# Mutational analysis of an antibody Fv against a Bacillus HTH arsR-type domain-containing protein

The target was an HTH arsR-type domain-containing protein from Bacillus.

Target sequence: MNNTQNHQLKISEENIEMLKILAHPSRVRIVLTLLSNKILNVAEMVNILQMPQPTVSQHLSKMKGKILGSDRRGLEVYYYISNPKIPQIIEILASTNK

Starting Fv, numbered sequentially along each chain: VH: EVQLVQSGAEVKKPGSSVKVSCKASGGSIIPDYISWVRQAPGQGLEWMGGIIPLIRKINYAQKFQGRVTITADESTSTAYMELSSLRSEDTAVYYCARYTYAAERRNEVSWGQGTLVTVSS VL: NFMLTQPHSVSESPGKTVTISCTRSSGSIGLLGVYWYQQRPGSAPTTVIYRNNNRPSGVPDRFSGSIDSSSNSASLTISGLKTEDEADYYCQSEDVVTYELVFGGGTKLTVL

Co-folded model of the target and the binder:
Amino acid sequence: MNNTQNHQLKISEENIEMLKILAHPSRVRIVLTLLSNKILNVAEMVNILQMPQPTVSQHLSKMKGKILGSDRRGLEVYYYISNPKIPQIIEILASTNK
Amino acid sequence: EVQLVQSGAEVKKPGSSVKVSCKASGGSIIPDYISWVRQAPGQGLEWMGGIIPLIRKINYAQKFQGRVTITADESTSTAYMELSSLRSEDTAVYYCARYTYAAERRNEVSWGQGTLVTVSS
Amino acid sequence: NFMLTQPHSVSESPGKTVTISCTRSSGSIGLLGVYWYQQRPGSAPTTVIYRNNNRPSGVPDRFSGSIDSSSNSASLTISGLKTEDEADYYCQSEDVVTYELVFGGGTKLTVL
Repeated sequence: MNNTQNHQLKISEENIEMLKILAHPSRVRIVLTLLSNKILNVAEMVNILQMPQPTVSQHLSKMKGKILGSDRRGLEVYYYISNPKIPQIIEILASTNK
Repeated sequence: EVQLVQSGAEVKKPGSSVKVSCKASGGSIIPDYISWVRQAPGQGLEWMGGIIPLIRKINYAQKFQGRVTITADESTSTAYMELSSLRSEDTAVYYCARYTYAAERRNEVSWGQGTLVTVSS
Repeated sequence: NFMLTQPHSVSESPGKTVTISCTRSSGSIGLLGVYWYQQRPGSAPTTVIYRNNNRPSGVPDRFSGSIDSSSNSASLTISGLKTEDEADYYCQSEDVVTYELVFGGGTKLTVL
């Protein structure tokens, strides 16, 4: 008699890709900034993060659809955390004691 | 400077509902975060819920889940909070608070003047 | 969910300095920023500190905010106390997962 009845835990390909994307210092900084500010456009992120606009735009492009959502209002594009797993992951990573 | 003006005081019977408005003048509530906070007589501040109208994100305090409804109307720059099944312990001043996105004042908070809701039989 | 603990009251003489503490029971207090509100009797709250240590326009520079990560606490410091500073003071922090805002119980500042 063998224990062939085991639970196969599976993490979706989408969640694996999200983790790969999140695993970058600059992208974590952008995520932390959006968690605290809720919504930002590119110029605001450039100013807060002191990060060159091309760099910010490249990271936003990589995160869009996996971590971030965006909405265009007039001439501005606003970004926000759209993946509900991201706040949970950040809380776990930020919890160091107790 | 954006000013928040709330609707006037209301007297309500137990079991009824109240809807409080919060109008932004001098600017838009989009893409701001609008929060609703109440304060019972002699008590501290208690968060009820909030809305980000731009992305239609609404969060309610667990205590009020099922009794509170928060909405916003972009065209009038007005947010609303409706509390149903009123009880005497819902007697409080209800505040709206706006977290602005202006760059130099990101997340600076402005408060409405408050709306007294009295629930009595 | 977490609690924010403030002293019930503090008092100090005009011209002196007072510090009001705010301790968060779980989760990092510094992650999403701490806000401080002043409320005089019969009035709506007004903001004196946003995002840990920023002052709104019109708030005197004798108001300051700080974070101590090791004790998981925030402090509001008011120097050069004036009688007009007598009020209730509330700290506020946010739950990163639920987006719930949590207020401290409030601190009554008396200026004697």

All structures and outcomes below are computational predictions, not laboratory measurements.

## 1. VH R106K, VL L31V and VL D95N

In the starting design, VH R106 lay against target N37 and L40 and formed a salt bridge with E44. VL L31 contacted target I90 and A94, and VL D95 sat near the like-charged target E91. The variant ranked about the same and was not kept. VH K106 and VL N95 had no stable contacts, and VL V31 only grazed its partners. Relief of charge repulsion may have offset these losses.

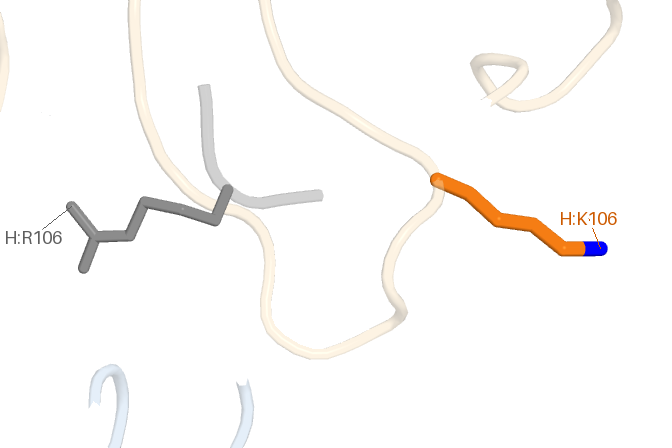
VH R106K, with the old side chain in gray and the new in orange; target residues, blue in close-ups, are too distant to appear here. Here and below, any dashes link polar atoms that lie close in one sampled model; the text follows the consensus of the predictions, so the two can differ.

## 2. VH P31V, VH R106Y and VL L31Y

VH P31, which rested on target I39 and Y78, was mutated along with VH R106 and VL L31. The variant was predicted to bind worse than the start. VH V31 lost target I39, VH Y106 exchanged its former partners for I48, and VL Y31 lost A94. Gains elsewhere apparently did not compensate.

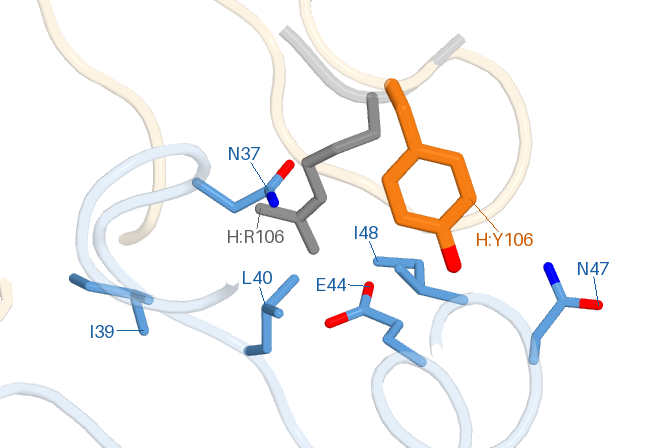
VH R106Y beside target N37, L40, E44 and I48.

## 3. VL L32D and VL V97Y

VL L32 contacted target L35 and S36, while VL V97 met target Q88 and E91. The variant ranked far lower than the start. It could not be placed reliably on the target, so contacts offered no explanation, although a charge beside L35 or an oversized ring could plausibly disrupt the fit.

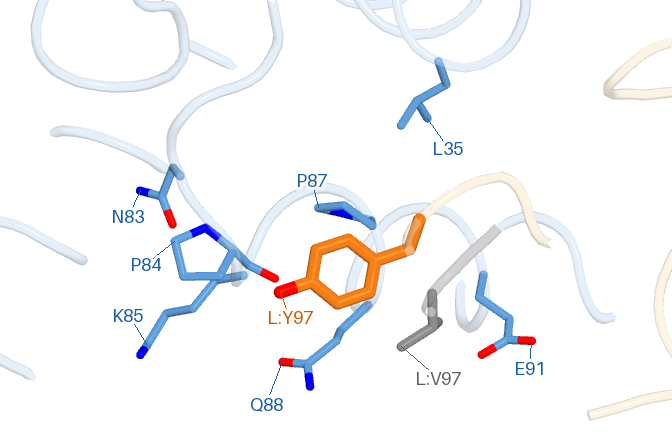
VL V97Y overlaid on the earlier pose, near target L35, P87, Q88 and E91.

## 4. VH Y33W and VH R105Y

Neither VH Y33 nor VH R105 touched the target consistently. The pair of mutations was computed to be favorable, and this variant became the working design. VH W33 lay against target K38, VH Y105 stayed unengaged, and VH R106 lost its contact with N37. The larger indole may have covered the lysine's aliphatic stem, but neither mutation was tested alone.

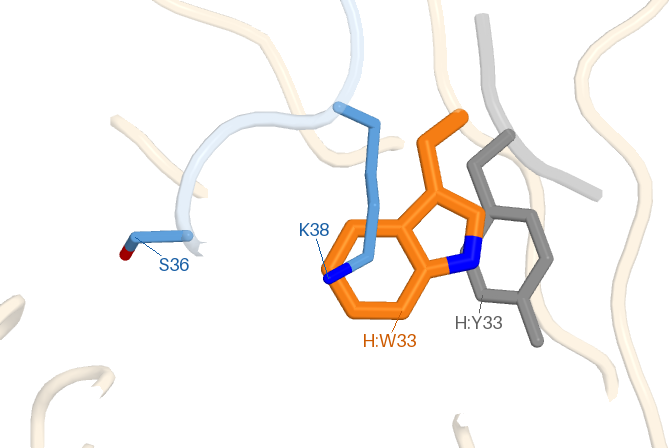
VH Y33W with target S36 and K38.

## 5. VH I30V

VH I30 only brushed target R73. Shortening it left the ranking essentially unchanged, and the working design stood. Valine made the same marginal contact, suggesting that the missing methyl group mattered little. Elsewhere, VH Y101 gained target N37 and K38, while VH P31 lost Y78.

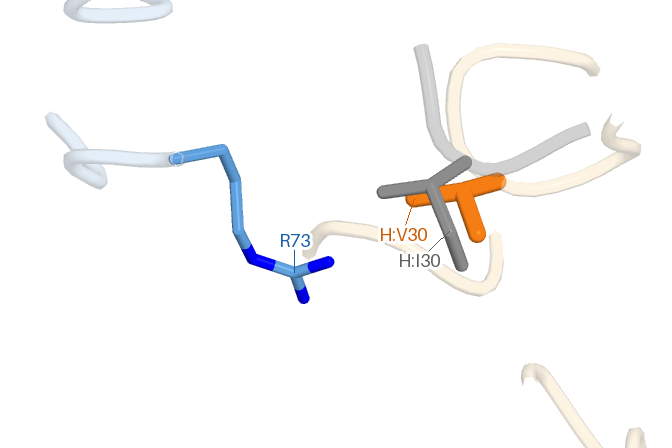
VH I30V next to target R73.

## 6. VH W33Q, VH L54V and VH E108V

VH W33 covered target K38, VH L54 nestled among target I39, D71, R73 and Y78, and VH E108 grazed target N37. The variant ranked lower and was set aside. VH Q33 scarcely reached K38, VH V54 lost Y78, and VH V108 made no lasting contact. Some VL contacts also disappeared, so reduced packing was a likely cause.

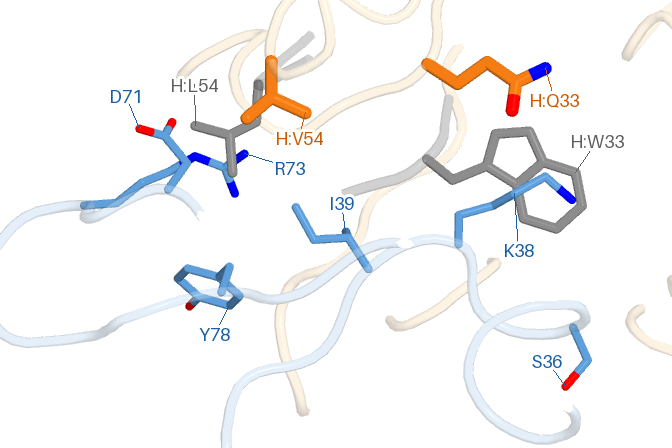
VH L54V and W33Q with target K38, I39, D71, R73 and Y78.

## 7. VH W33L, VH R56D and VH E108L

VH W33 and E108, by target K38 and N37 respectively, were mutated together with VH R56, which had no regular partner. This combination was computed to be unfavorable. None of the new side chains engaged the target. Loss of the ring on K38 may have contributed, as in variant 6.

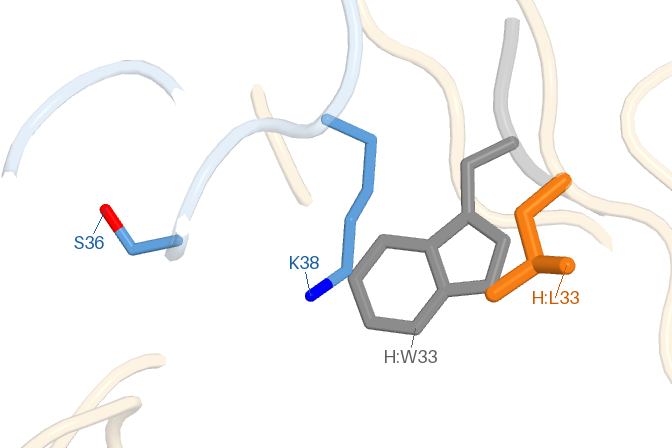
VH W33L with target S36 and K38.

## 8. VH R106G

In the working design, VH R106 no longer held a stable target contact. The glycine variant was predicted to bind better and was carried forward. VH G106 only skimmed target N37 and I48, but neighboring VH N107 now lay against N37 and formed backbone-mediated hydrogen bonds with it. Removing a long, idle side chain probably let CDR-H3 settle closer.

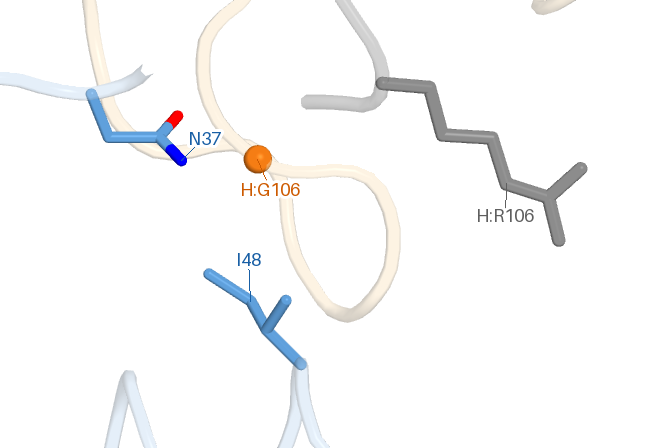
VH R106G near target N37 and I48, with the old binder overlaid on the new pose.

## 9. VH N107Q and VL L32S

VH N107 hydrogen-bonded to target N37, while VL L32 contacted target L35 and bonded to S36 through its backbone. The variant ranked lower than the working design. Both new residues made only glancing contacts, and the pose shifted, gaining VL contacts but separating VH I52 from target K38 and VH Y101 from N47 and I48. As in variant 3, a polar replacement for VL L32 may have removed a hydrophobic anchor.

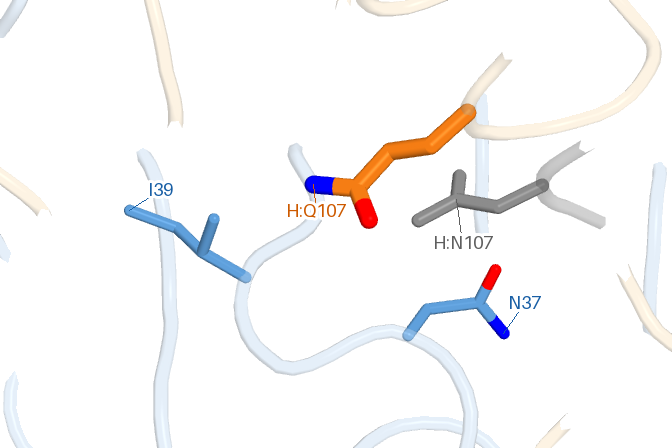
VH N107Q beside target N37 and I39.

## 10. VH P31R, VH T100Q and VH A103E

By this stage VH P31 and T100 lacked persistent contacts, and VH A103 lightly touched target N47 and I48. The variant ranked higher and became the working design. VH R31 lay along target I39 and Y78, hydrogen-bonded to the I39 backbone and formed a salt bridge with E44. VH Q100 stayed unengaged, and VH E103 grazed N47.

Elsewhere, VH L54 gained target D71, VH Y101 gained L40, and VL R51 replaced VH N107 as the partner of N37. Arginine's reach and charge were the likeliest explanation, although its effect was not isolated.

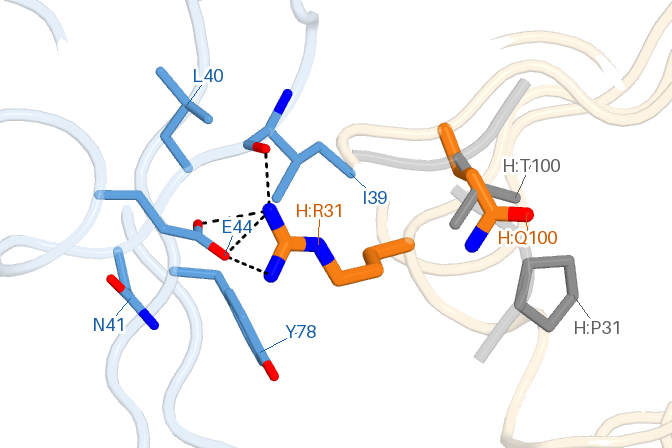
VH P31R and T100Q near target I39, L40, E44 and Y78, with the old binder overlaid on the new pose.

## 11. VH I30Y, VL L31E and VL E94W

VH I30 now rested on target R73, VL L31 contacted target I90 and A94, and VL E94 formed a salt bridge with target K38. The variant was predicted to bind far worse. VH Y30 kept R73, but VL E31 traded hydrophobic contacts for a position near the acidic target E91, and VL W94 touched K38 without pairing its charge. Both VL mutations plausibly contributed.

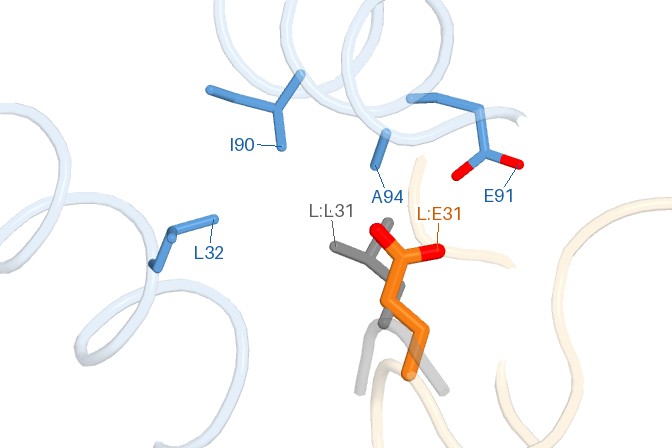
VL L31E among target L32, I90, E91 and A94.

## 12. VL L31I

VL L31, spanning target I90 and A94, was next mutated alone. The substitution was computed to be unfavorable and was not retained. Isoleucine kept A94 but lost I90, suggesting that side-chain shape mattered on this helix as well as hydrophobicity. VL D95 was no longer close to target E91, which evidently did not make up the difference.

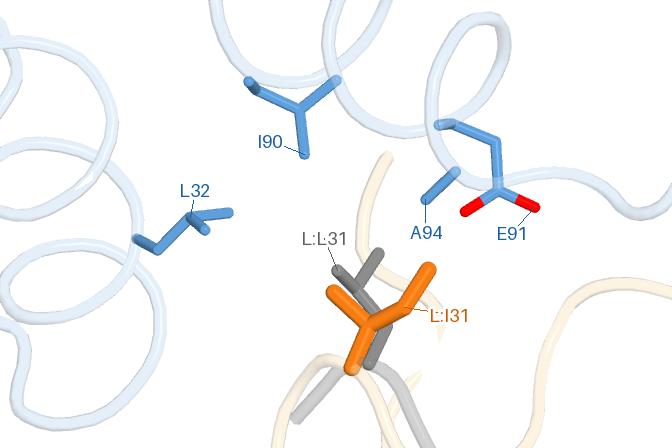
VL L31I with target L32, I90, E91 and A94.

## 13. VL E94Q and VL V96W

VL E94 paired with target K38, and VL V96 sat against target L35 and E91. The variant ranked far lower than the working design. VL Q94 made a hydrogen bond in place of the salt bridge, and VL W96 lost L35. VL L31 moved from target I90 and A94 to target L32, and VH R31 lost its packing with I39. The missing charge, shared with variant 11, and the added bulk were both probable costs.

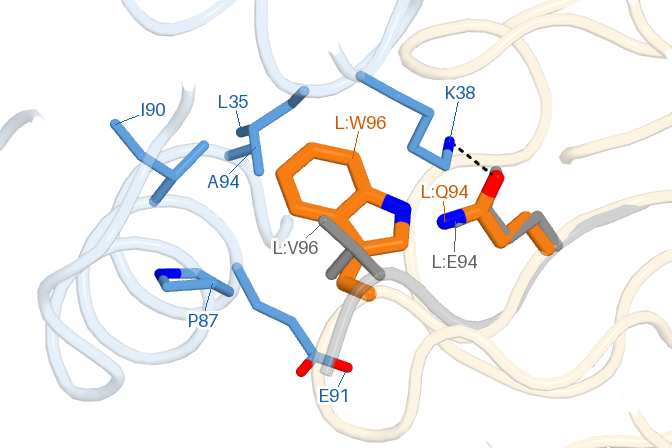
VL V96W and E94Q with target L35, K38, I90, E91 and A94.

## 14. VH L54Y

VH L54 occupied the patch formed by target I39, D71, R73 and Y78. With tyrosine there, the Fv was predicted to bind worse, so leucine stayed. VH Y54 kept those partners and added target Y80 and a hydrogen bond to the D71 backbone, while VH R31 lost its packing with I39. The ring may have crowded the arginine, but the contacts did not clearly explain the result.

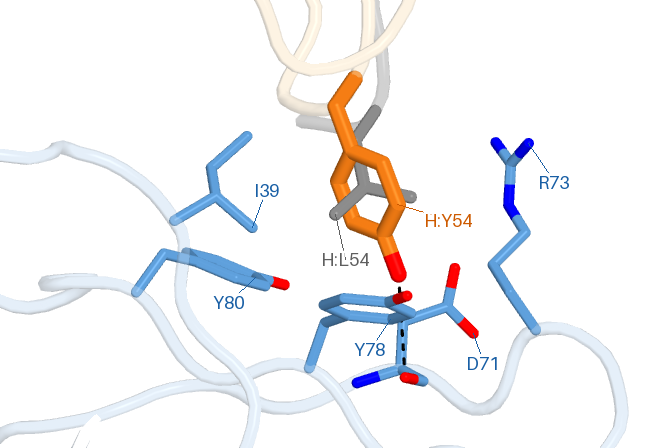
VH L54Y among target I39, D71, R73, Y78 and Y80.

## 15. VL S28T

VL S28 made slight contact with target A94. The mutation was computed to be unfavorable and was dropped. VL T28 hydrogen-bonded to the A94 backbone, but packing was lost between VL L31 and target I90 and between VH R31 and target I39. Those losses apparently outweighed the new bond.

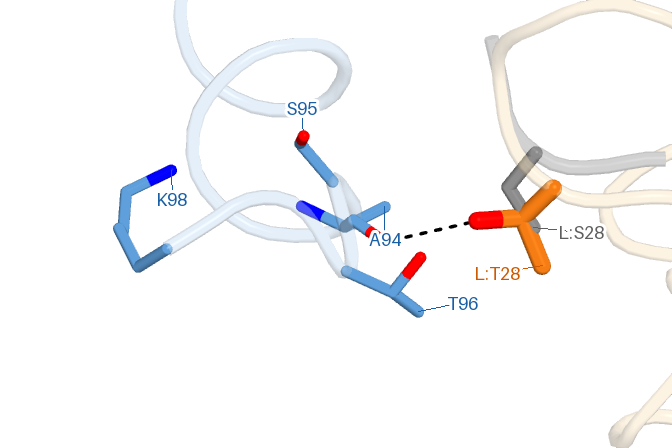
VL S28T beside target A94, S95, T96 and K98.

## Final design and target preferences

Variant 10 was the best design and ranked far higher than the start. It carried VH P31R, Y33W, T100Q, A103E, R105Y and R106G, with VL unchanged, and its interface was predicted with confidence.

Final sequence: VH: EVQLVQSGAEVKKPGSSVKVSCKASGGSIIRDWISWVRQAPGQGLEWMGGIIPLIRKINYAQKFQGRVTITADESTSTAYMELSSLRSEDTAVYYCARYQYAEEYGNEVSWGQGTLVTVSS VL: NFMLTQPHSVSESPGKTVTISCTRSSGSIGLLGVYWYQQRPGSAPTTVIYRNNNRPSGVPDRFSGSIDSSSNSASLTISGLKTEDEADYYCQSEDVVTYELVFGGGTKLTVL

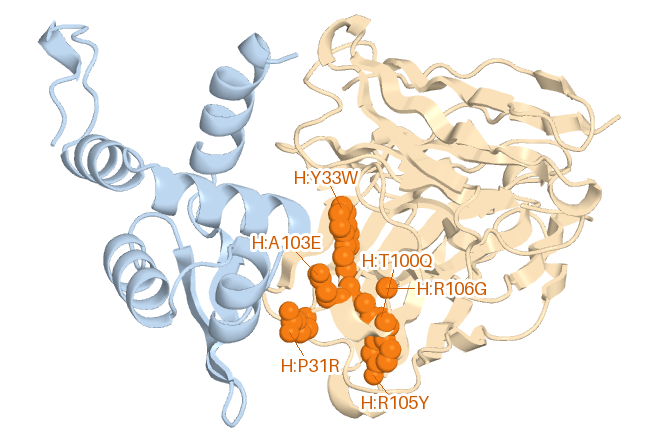
The final complex, with the target in pale blue, the binder in pale orange and side chains that differ from the start as orange spheres.

The predictions favored a binder that surrounded target K38 with an acid at VL 94 and large nonpolar or aromatic residues (VH W33, VH I52 and VL Y99). Nearby, the preferred design used arginine at VH 31 to reach target I39 and E44, leucine at VH 54 against the strand residues, and tyrosine at VH 101 across L40, E44, N47 and I48. Framework residue VH E74 paired with target R73, and glycine was favored over an unengaged arginine at VH 106. The helical surface around target L35, I90, E91 and A94 was best matched by leucines at VL 31 and 32 and compact valines at VL 96 and 97.

The predictions disfavored variants that made those leucines polar, enlarged those valines to aromatics, or removed VL E94 or VH W33, although these changes were tested only in combinations. Single mutations also argued against gaining a hydrogen bond at the expense of existing packing on target I39 or I90.